# Replacing residues in a nanobody against a DUF2190 family protein

The target, a DUF2190 family protein: MAKNYVEDGNVLTLIAPAGGVKSGVPAVIGDLVVVPLVDAAEGEPFAGKTGGVWSLPAAAGLTQGAKCSVLNGELVAAATADSVAFGKITEPTVDGFASAMLIQQ

The starting nanobody: QVQLVESGGGLVQAGGSLRLSCAASGFPYWITALAWFRRAPGKEREFVAAIMWVSENTYYADSVKGRFTISRDHAKNTVSLQMNSLRPEDTAVYYCAAMSPGFGRTFRDDRVYYWGQGTRVTVSA

Modelled complex:
């Protein structure tokens, strides 16, 4: 029997980085990319989702099934300079917003 | 530290044009949009226009669509609102706002994290 289980890992308690975090805006915590469920100031604990599908501001031309990255809270094409891998597009960009599934790399 | 400084307000005759500017600096990563809101005398503050910081997608209230243009000056790190075909009902204090729009692409004032001081626009008949 595994006695080292801690939690499902769908939601993590993390410490907000410099500048804080805002609910619904993807944050980069080391190598984790999470979506905060609440606002938090630098140094405060917050709950962050490690997965799920999110509607976010997005570059034009992102299509269902494509890899995507995030840059300053916006979905961008994979390998966009200075971006961090986010996951995959589930609904294409319409009126500047797309849906994407968050997938930890 | 976030700073938003508006300029360009003034008095103009109906049918005229005016260009507002907002010098913006010091944003944390979660500021994804800059916007203009306005408050007419006796009314609540309302959304006018927004531009997304990375994609530069633009959004407009129906009442200004086709007359107002929001744009970003990359060299000066400013956001501008070109207001053409001005009407007396456009008279208001205009506020630059730094925000992160909520899901469903809503641009409500309760999603604004930082406000500028406002610049007054008066449109005479």

The site spanned strands and loops of the target, including Gly19 to Ala27, Ser55 to Ala60, Leu71 to Glu74 and Thr93 to Phe97. The nanobody met it with three loops, CDR1, CDR2 and CDR3. Numbering is sequential along each chain and follows no antibody scheme.

All structures and outcomes here were computed rather than measured. Each mutant was compared with the parent sequence, meaning the best design up to that point.

## 1. Val54His

In CDR2, Val54 rested against the target's Leu71 and Glu74, hydrogen bonding to Glu74 through its backbone. The Val54His mutant was predicted to be a worse binder than the parent sequence. No reliable complex emerged, so crowding by the larger ring was only a possible explanation.

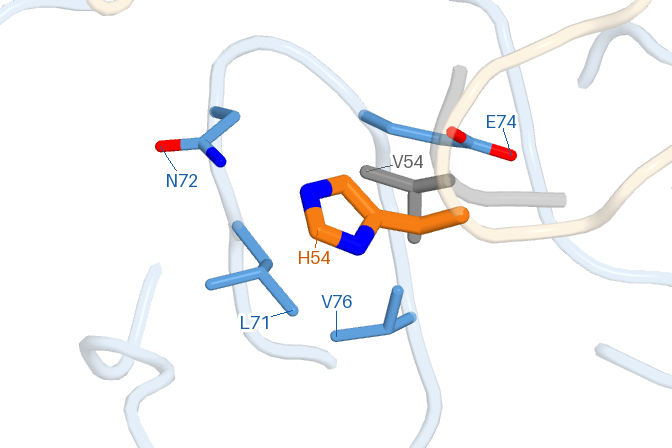
Val54His, with the old side chain gray, the new one orange, and target residues including Leu71 and Glu74 blue. Each close-up shows one of several predicted models, with close polar atoms joined by dashes; the description keeps to bonds found in a majority of the models.

## 2. Thr32Arg

Thr32 in CDR1 sat against the target's Gly73. With Thr32Arg, predicted recognition of the target was poorer. The binder could not be placed with confidence; perhaps the long, charged arginine lacked room.

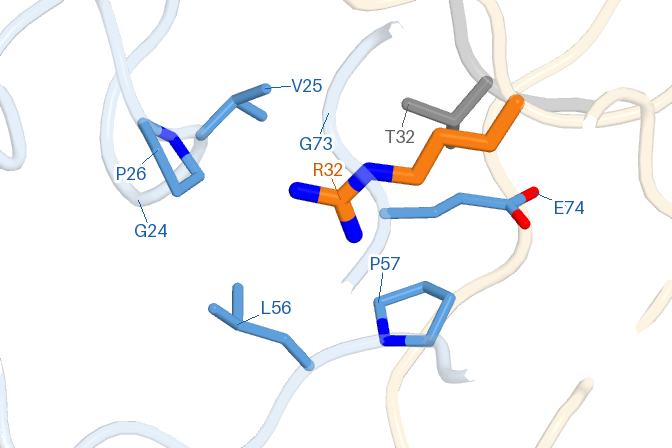
Thr32Arg near target Pro26, Gly73 and Glu74.

## 3. Pro101Phe

Pro101 in CDR3 had no consistent contact with the target. The predicted effect of Pro101Phe on affinity was strongly beneficial, and this mutant became the parent sequence.

The new ring lay against target Pro57 and Phe97, probably burying hydrophobic surface that proline could not reach. Elsewhere, the binder's Trp53 gained a backbone hydrogen bond to target Glu74, while its Tyr29 lost contact with target Val21.

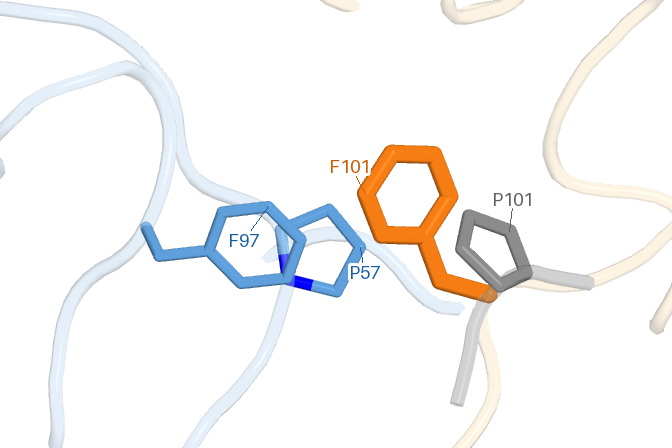
Pro101Phe beside target Pro57 and Phe97.

## 4. Ser55Met and Asn57Tyr

In CDR2, Ser55 hydrogen bonded to target Glu74 through both backbone and side chain, and Asn57 bonded to the backbone of target Ala58. Carrying Ser55Met and Asn57Tyr, the binder was expected to bind far worse. It had no dependable pose. Losing the serine hydroxyl may have mattered, but the two effects could not be separated.

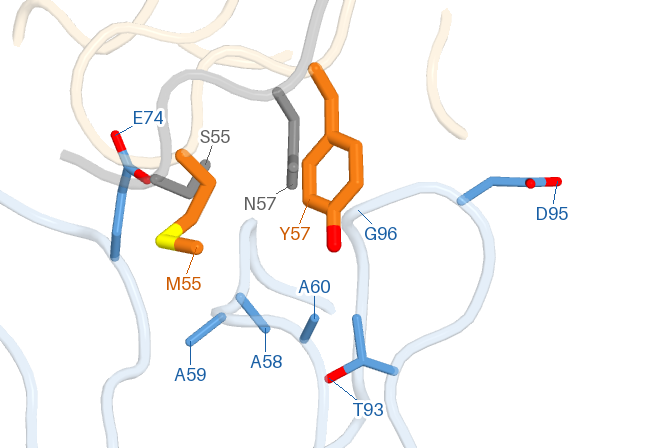
Ser55Met and Asn57Tyr near target Ala58, Glu74 and Asp95.

## 5. Asn57Trp

Asn57Trp changed only the residue bonded to the backbone of target Ala58. With this replacement, the modelled complex was more stable, and it was carried forward.

Tryptophan kept that hydrogen bond and spread across target Ala60, Thr93, Asp95 and Gly96. Its indole probably suited these loops by combining a hydrogen bond donor with a broad, flat face.

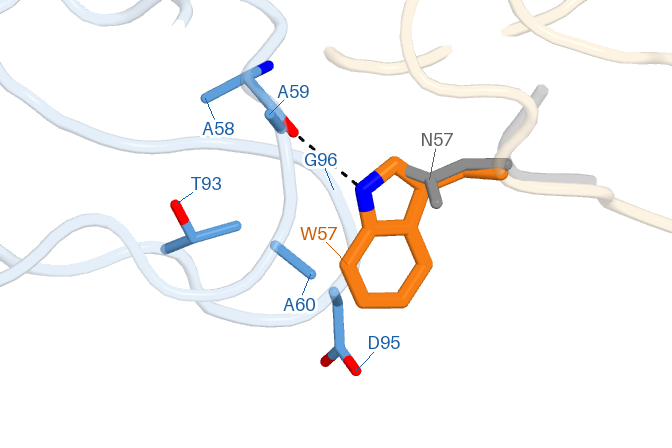
Asn57Trp among target Ala58, Ala60, Thr93, Asp95 and Gly96.

## 6. Tyr29Trp

In this parent sequence, Tyr29 of CDR1 touched target Val21, Val25, Pro26 and Ala27 and hydrogen bonded to the Val25 backbone. Introducing Tyr29Trp lowered predicted affinity.

Tryptophan kept those neighbours but bonded to the backbone of target Gly20 instead, apparently a poor trade. The binder's Trp30 also lost touch with target Val21, although its Arg111 gained a bond to the backbone of target Ser23.

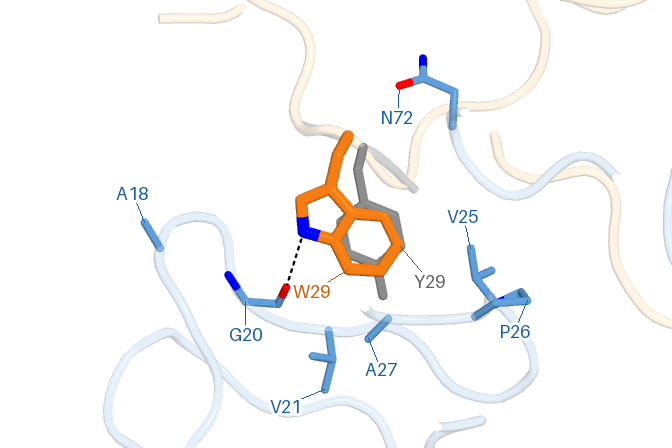
Tyr29Trp beside target Gly20, Val21, Val25 and Pro26.

## 7. Phe103Trp

Phe103 in CDR3 made no lasting target contact. The Phe103Trp mutant was predicted to be about as good a binder as the parent sequence, which was retained. The larger ring reached target Gly24, but covering so small a residue presumably added little.

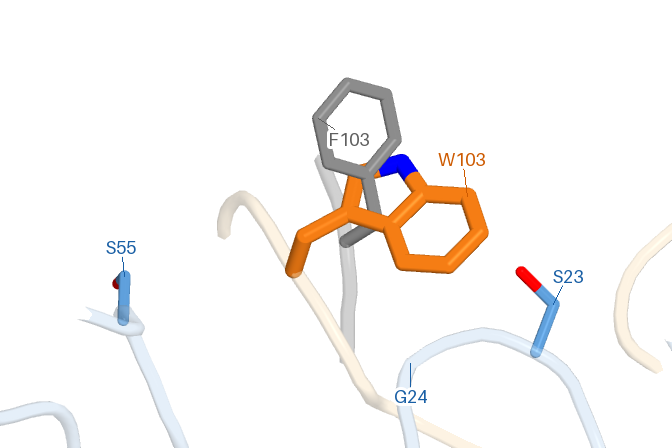
Phe103Trp near target Ser23, Gly24 and Ser55.

## 8. Tyr29Ser

Tyr29Ser removed the CDR1 ring that lay on target Val21 and Val25 to Ala27. Computed recognition was poorer than in the parent sequence. Serine only grazed target Asn72 and Gly73. Despite its hydroxyl, it was probably too short to reach the Val25 backbone or cover the nonpolar patch.

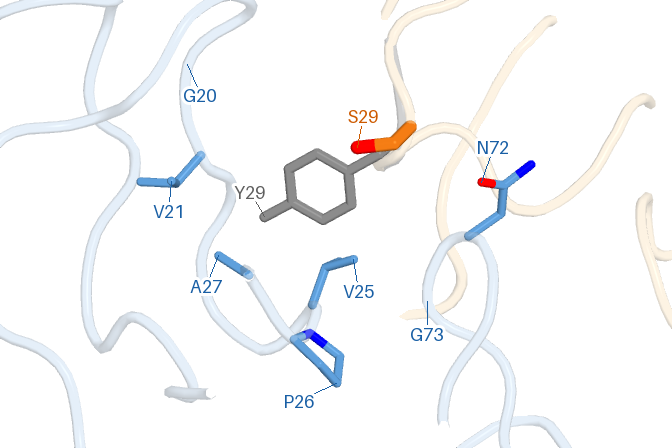
Tyr29Ser with target Val21, Val25, Asn72 and Gly73.

## 9. Met52Gly

Met52 in CDR2 leaned on target Pro57 and Glu74. The expected effect of Met52Gly on affinity was severely detrimental. Glycine scarcely reached Glu74, and the binder's Tyr59 lost its hydrogen bond to the backbone of target Asp95. Removing the side chain likely left a cavity and loosened the loop.

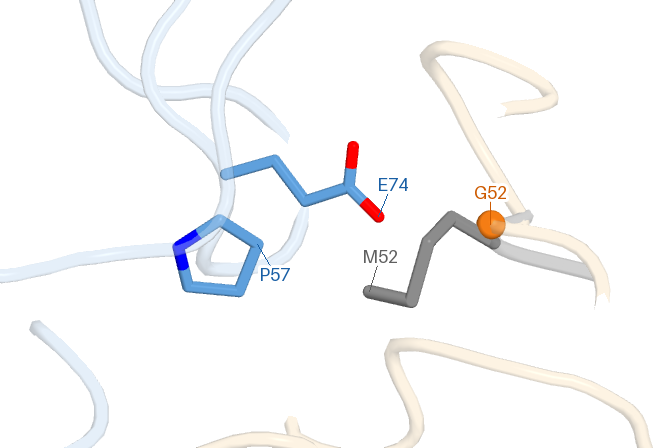
Met52Gly beside target Pro57 and Glu74.

## 10. Ser55Tyr and Trp57Gln

In CDR2, Ser55 bonded to target Glu74, while Trp57 bridged the target loops around Ala58 and Asp95. Carrying Ser55Tyr and Trp57Gln, the binder was predicted to bind far worse. With no trustworthy structure, crowding at position 55 and lost aromatic surface at 57 both remained plausible causes.

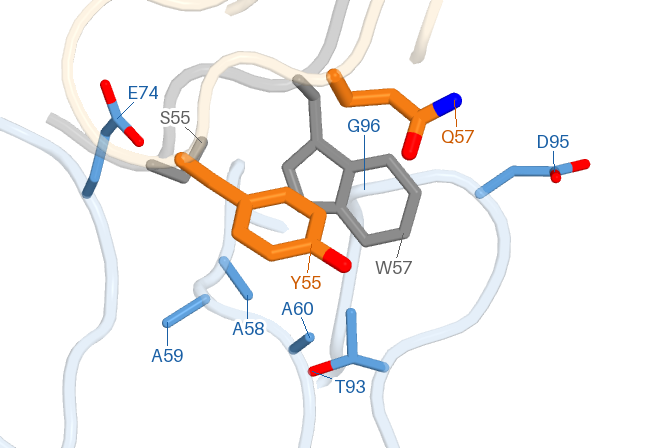
Ser55Tyr and Trp57Gln near target Ala58, Glu74 and Asp95.

## 11. Trp57Ile and Gly102Gln

Trp57 bonded to target Ala58 and covered the nearby loops, whereas Gly102 in CDR3 only brushed target Phe97. With Trp57Ile and Gly102Gln, the modelled complex was much less stable.

Isoleucine, whose side chain cannot hydrogen bond, made only faint contact with target Ala58 and Gly96, while glutamine met target Val25. Losing the indole seemed the likelier cause, though neither replacement was tried alone.

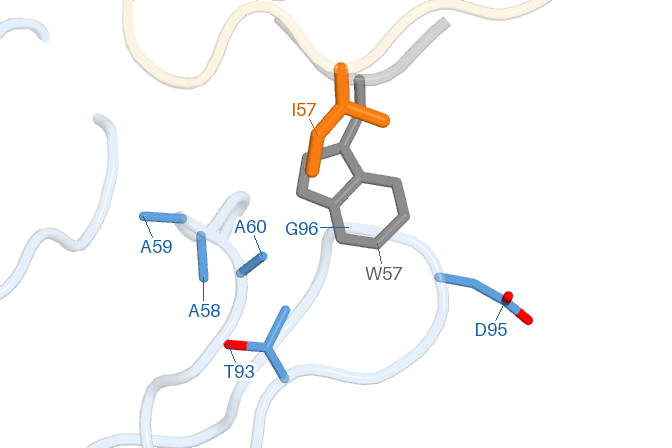
Trp57Ile with target Ala58, Ala60 and Gly96.

## 12. Gly102Ser

Gly102Ser added a small side chain where CDR3 skimmed target Phe97. Introducing it left predicted affinity about the same, and the parent sequence stayed. Serine touched Phe97 just as lightly, suggesting that it fitted but had little to grip.

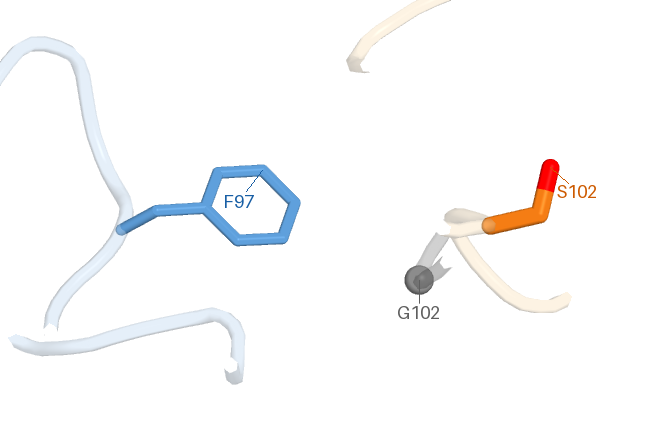
Gly102Ser beside target Phe97.

## 13. Tyr29Phe

Tyr29Phe removed only the hydroxyl that linked this CDR1 residue to the backbone of target Val25. The mutant was a worse predicted binder than the parent sequence.

The ring still met target Val21, Val25 and Ala27, but the hydrogen bond and the Pro26 contact were gone. Tryptophan and serine had lost the same bond, suggesting that it helped anchor the tyrosine.

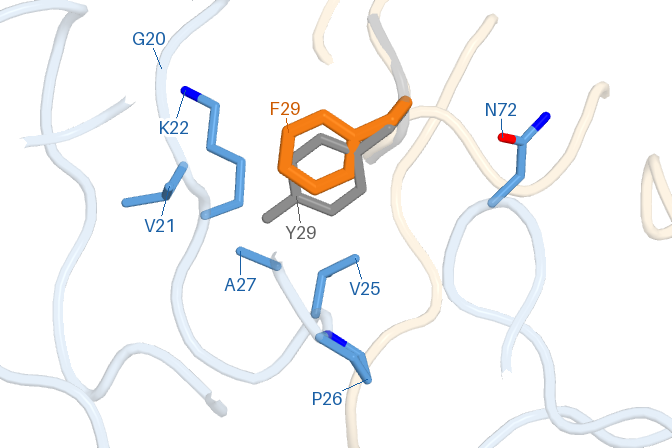
Tyr29Phe beside target Val21, Val25, Pro26 and Ala27.

## 14. Ser55Asp

Ser55Asp altered the CDR2 residue whose backbone and hydroxyl both bonded to target Glu74. Predicted recognition was far poorer, and no convincing pose was found. Aspartate would put a negative charge beside the glutamate. Like methionine and tyrosine earlier, it also removed a short hydrogen bond donor that probably fitted this spot closely.

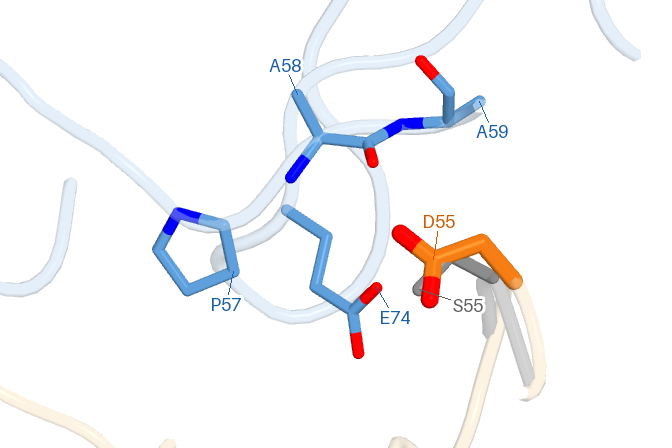
Ser55Asp near target Pro57, Ala58 and Glu74.

## 15. Tyr59Gln

Tyr59 in CDR2 hydrogen bonded to the backbone of target Asp95. Carrying Tyr59Gln, the binder was expected to bind much like the parent sequence, and the replacement was not kept.

Glutamine found no steady partner, and the binder's Trp57 lost its bond to target Ala58 and its contacts with Ala60 and Thr93. The contacts did not explain why these losses cost so little.

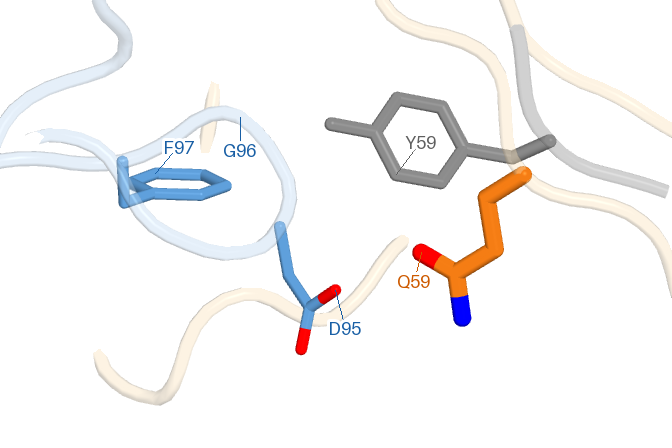
Tyr59Gln near target Asp95, Gly96 and Phe97.

## 16. Pro28Thr and Trp30Gln

In CDR1, Pro28 grazed target Gly19, while Trp30 bonded to that glycine's backbone and lay on target Val21, Lys22 and Val25. The computed effect of Pro28Thr with Trp30Gln on affinity was strongly detrimental.

Threonine brushed target Asn72, and glutamine touched and bonded to target Gly20. The binder's Tyr29 lost its hold on target Val25 and Pro26, hydrogen bond included, although its Arg111 gained a bond to target Ser23. Losing a rigid proline and an aromatic ring together may have shifted CDR1.

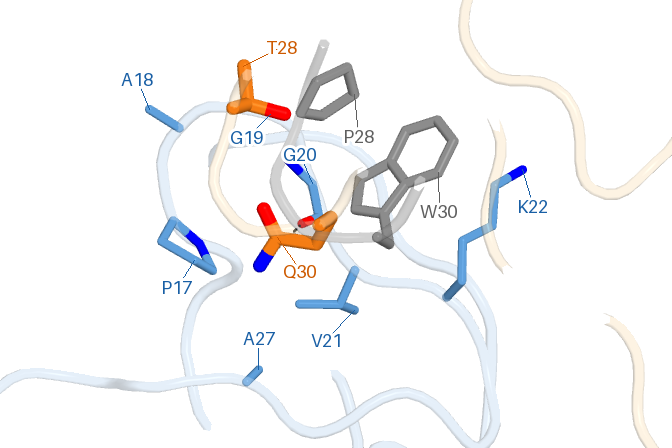
Pro28Thr and Trp30Gln near target Gly19, Gly20, Val21 and Lys22.

## 17. Trp30Phe and Trp53Val

Trp30 in CDR1 engaged target Gly19, Val21, Lys22 and Val25, while Trp53 in CDR2 by now only skimmed target Asn72 and Glu74. With Trp30Phe and Trp53Val, the complex was predicted to be more stable, and both were kept.

Phenylalanine retained just the Lys22 and Val25 contacts. Valine's backbone hydrogen bonded to target Glu74, and the binder's Arg111 bonded to the backbone of target Ser23. Smaller side chains may have let the loops settle, but neither replacement could be credited alone.

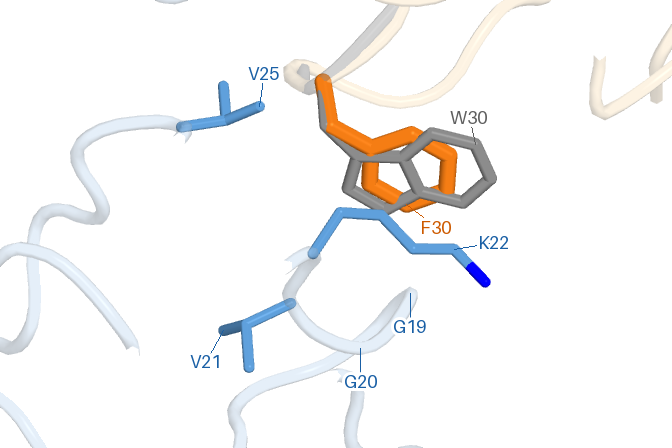
Trp30Phe beside target Gly19, Val21, Lys22 and Val25.

## The best design and what the target wants

The best design overall: QVQLVESGGGLVQAGGSLRLSCAASGFPYFITALAWFRRAPGKEREFVAAIMVVSEWTYYADSVKGRFTISRDHAKNTVSLQMNSLRPEDTAVYYCAAMSFGFGRTFRDDRVYYWGQGTRVTVSA

It carried Trp30Phe, Trp53Val, Asn57Trp and Pro101Phe. Its interface was modelled with confidence, and its predicted binding was far better than the starting nanobody's.

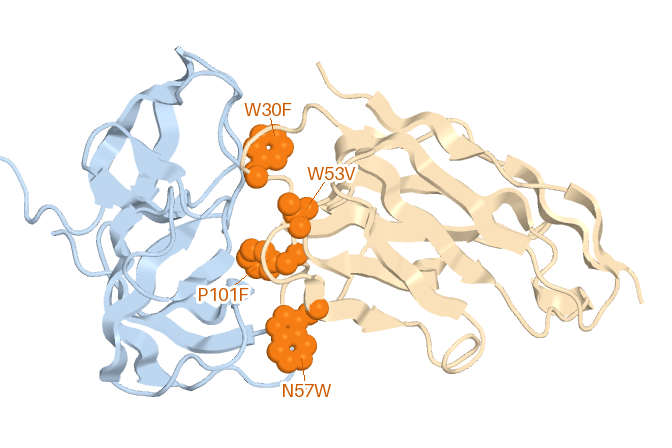
The final complex, with the target pale blue, the binder pale orange and side chains that differ from the start as orange spheres.

The predictions favored aromatic side chains on all three binder loops: phenylalanine at 101 against target Leu56, Pro57 and Phe97, tryptophan at 57 between the target's Ala58 and Asp95 loops, and tyrosine at 29, with its hydroxyl on the target's Val25 backbone. Phenylalanine served at 30 when paired with valine at 53.

Around target Glu74, they favored methionine at binder position 52, valine at 54 and serine at 55, with hydrogen bonds from the backbone of 53 to 55 and the serine hydroxyl.

They disfavored aspartate at 55, histidine at 54, arginine at 32, glycine at 52 and every replacement tried at 29. Bulky residues at 55 and glutamine at 30 also fared poorly, though only paired mutants tested them. The single replacements at 59, 102 and 103 made little predicted difference.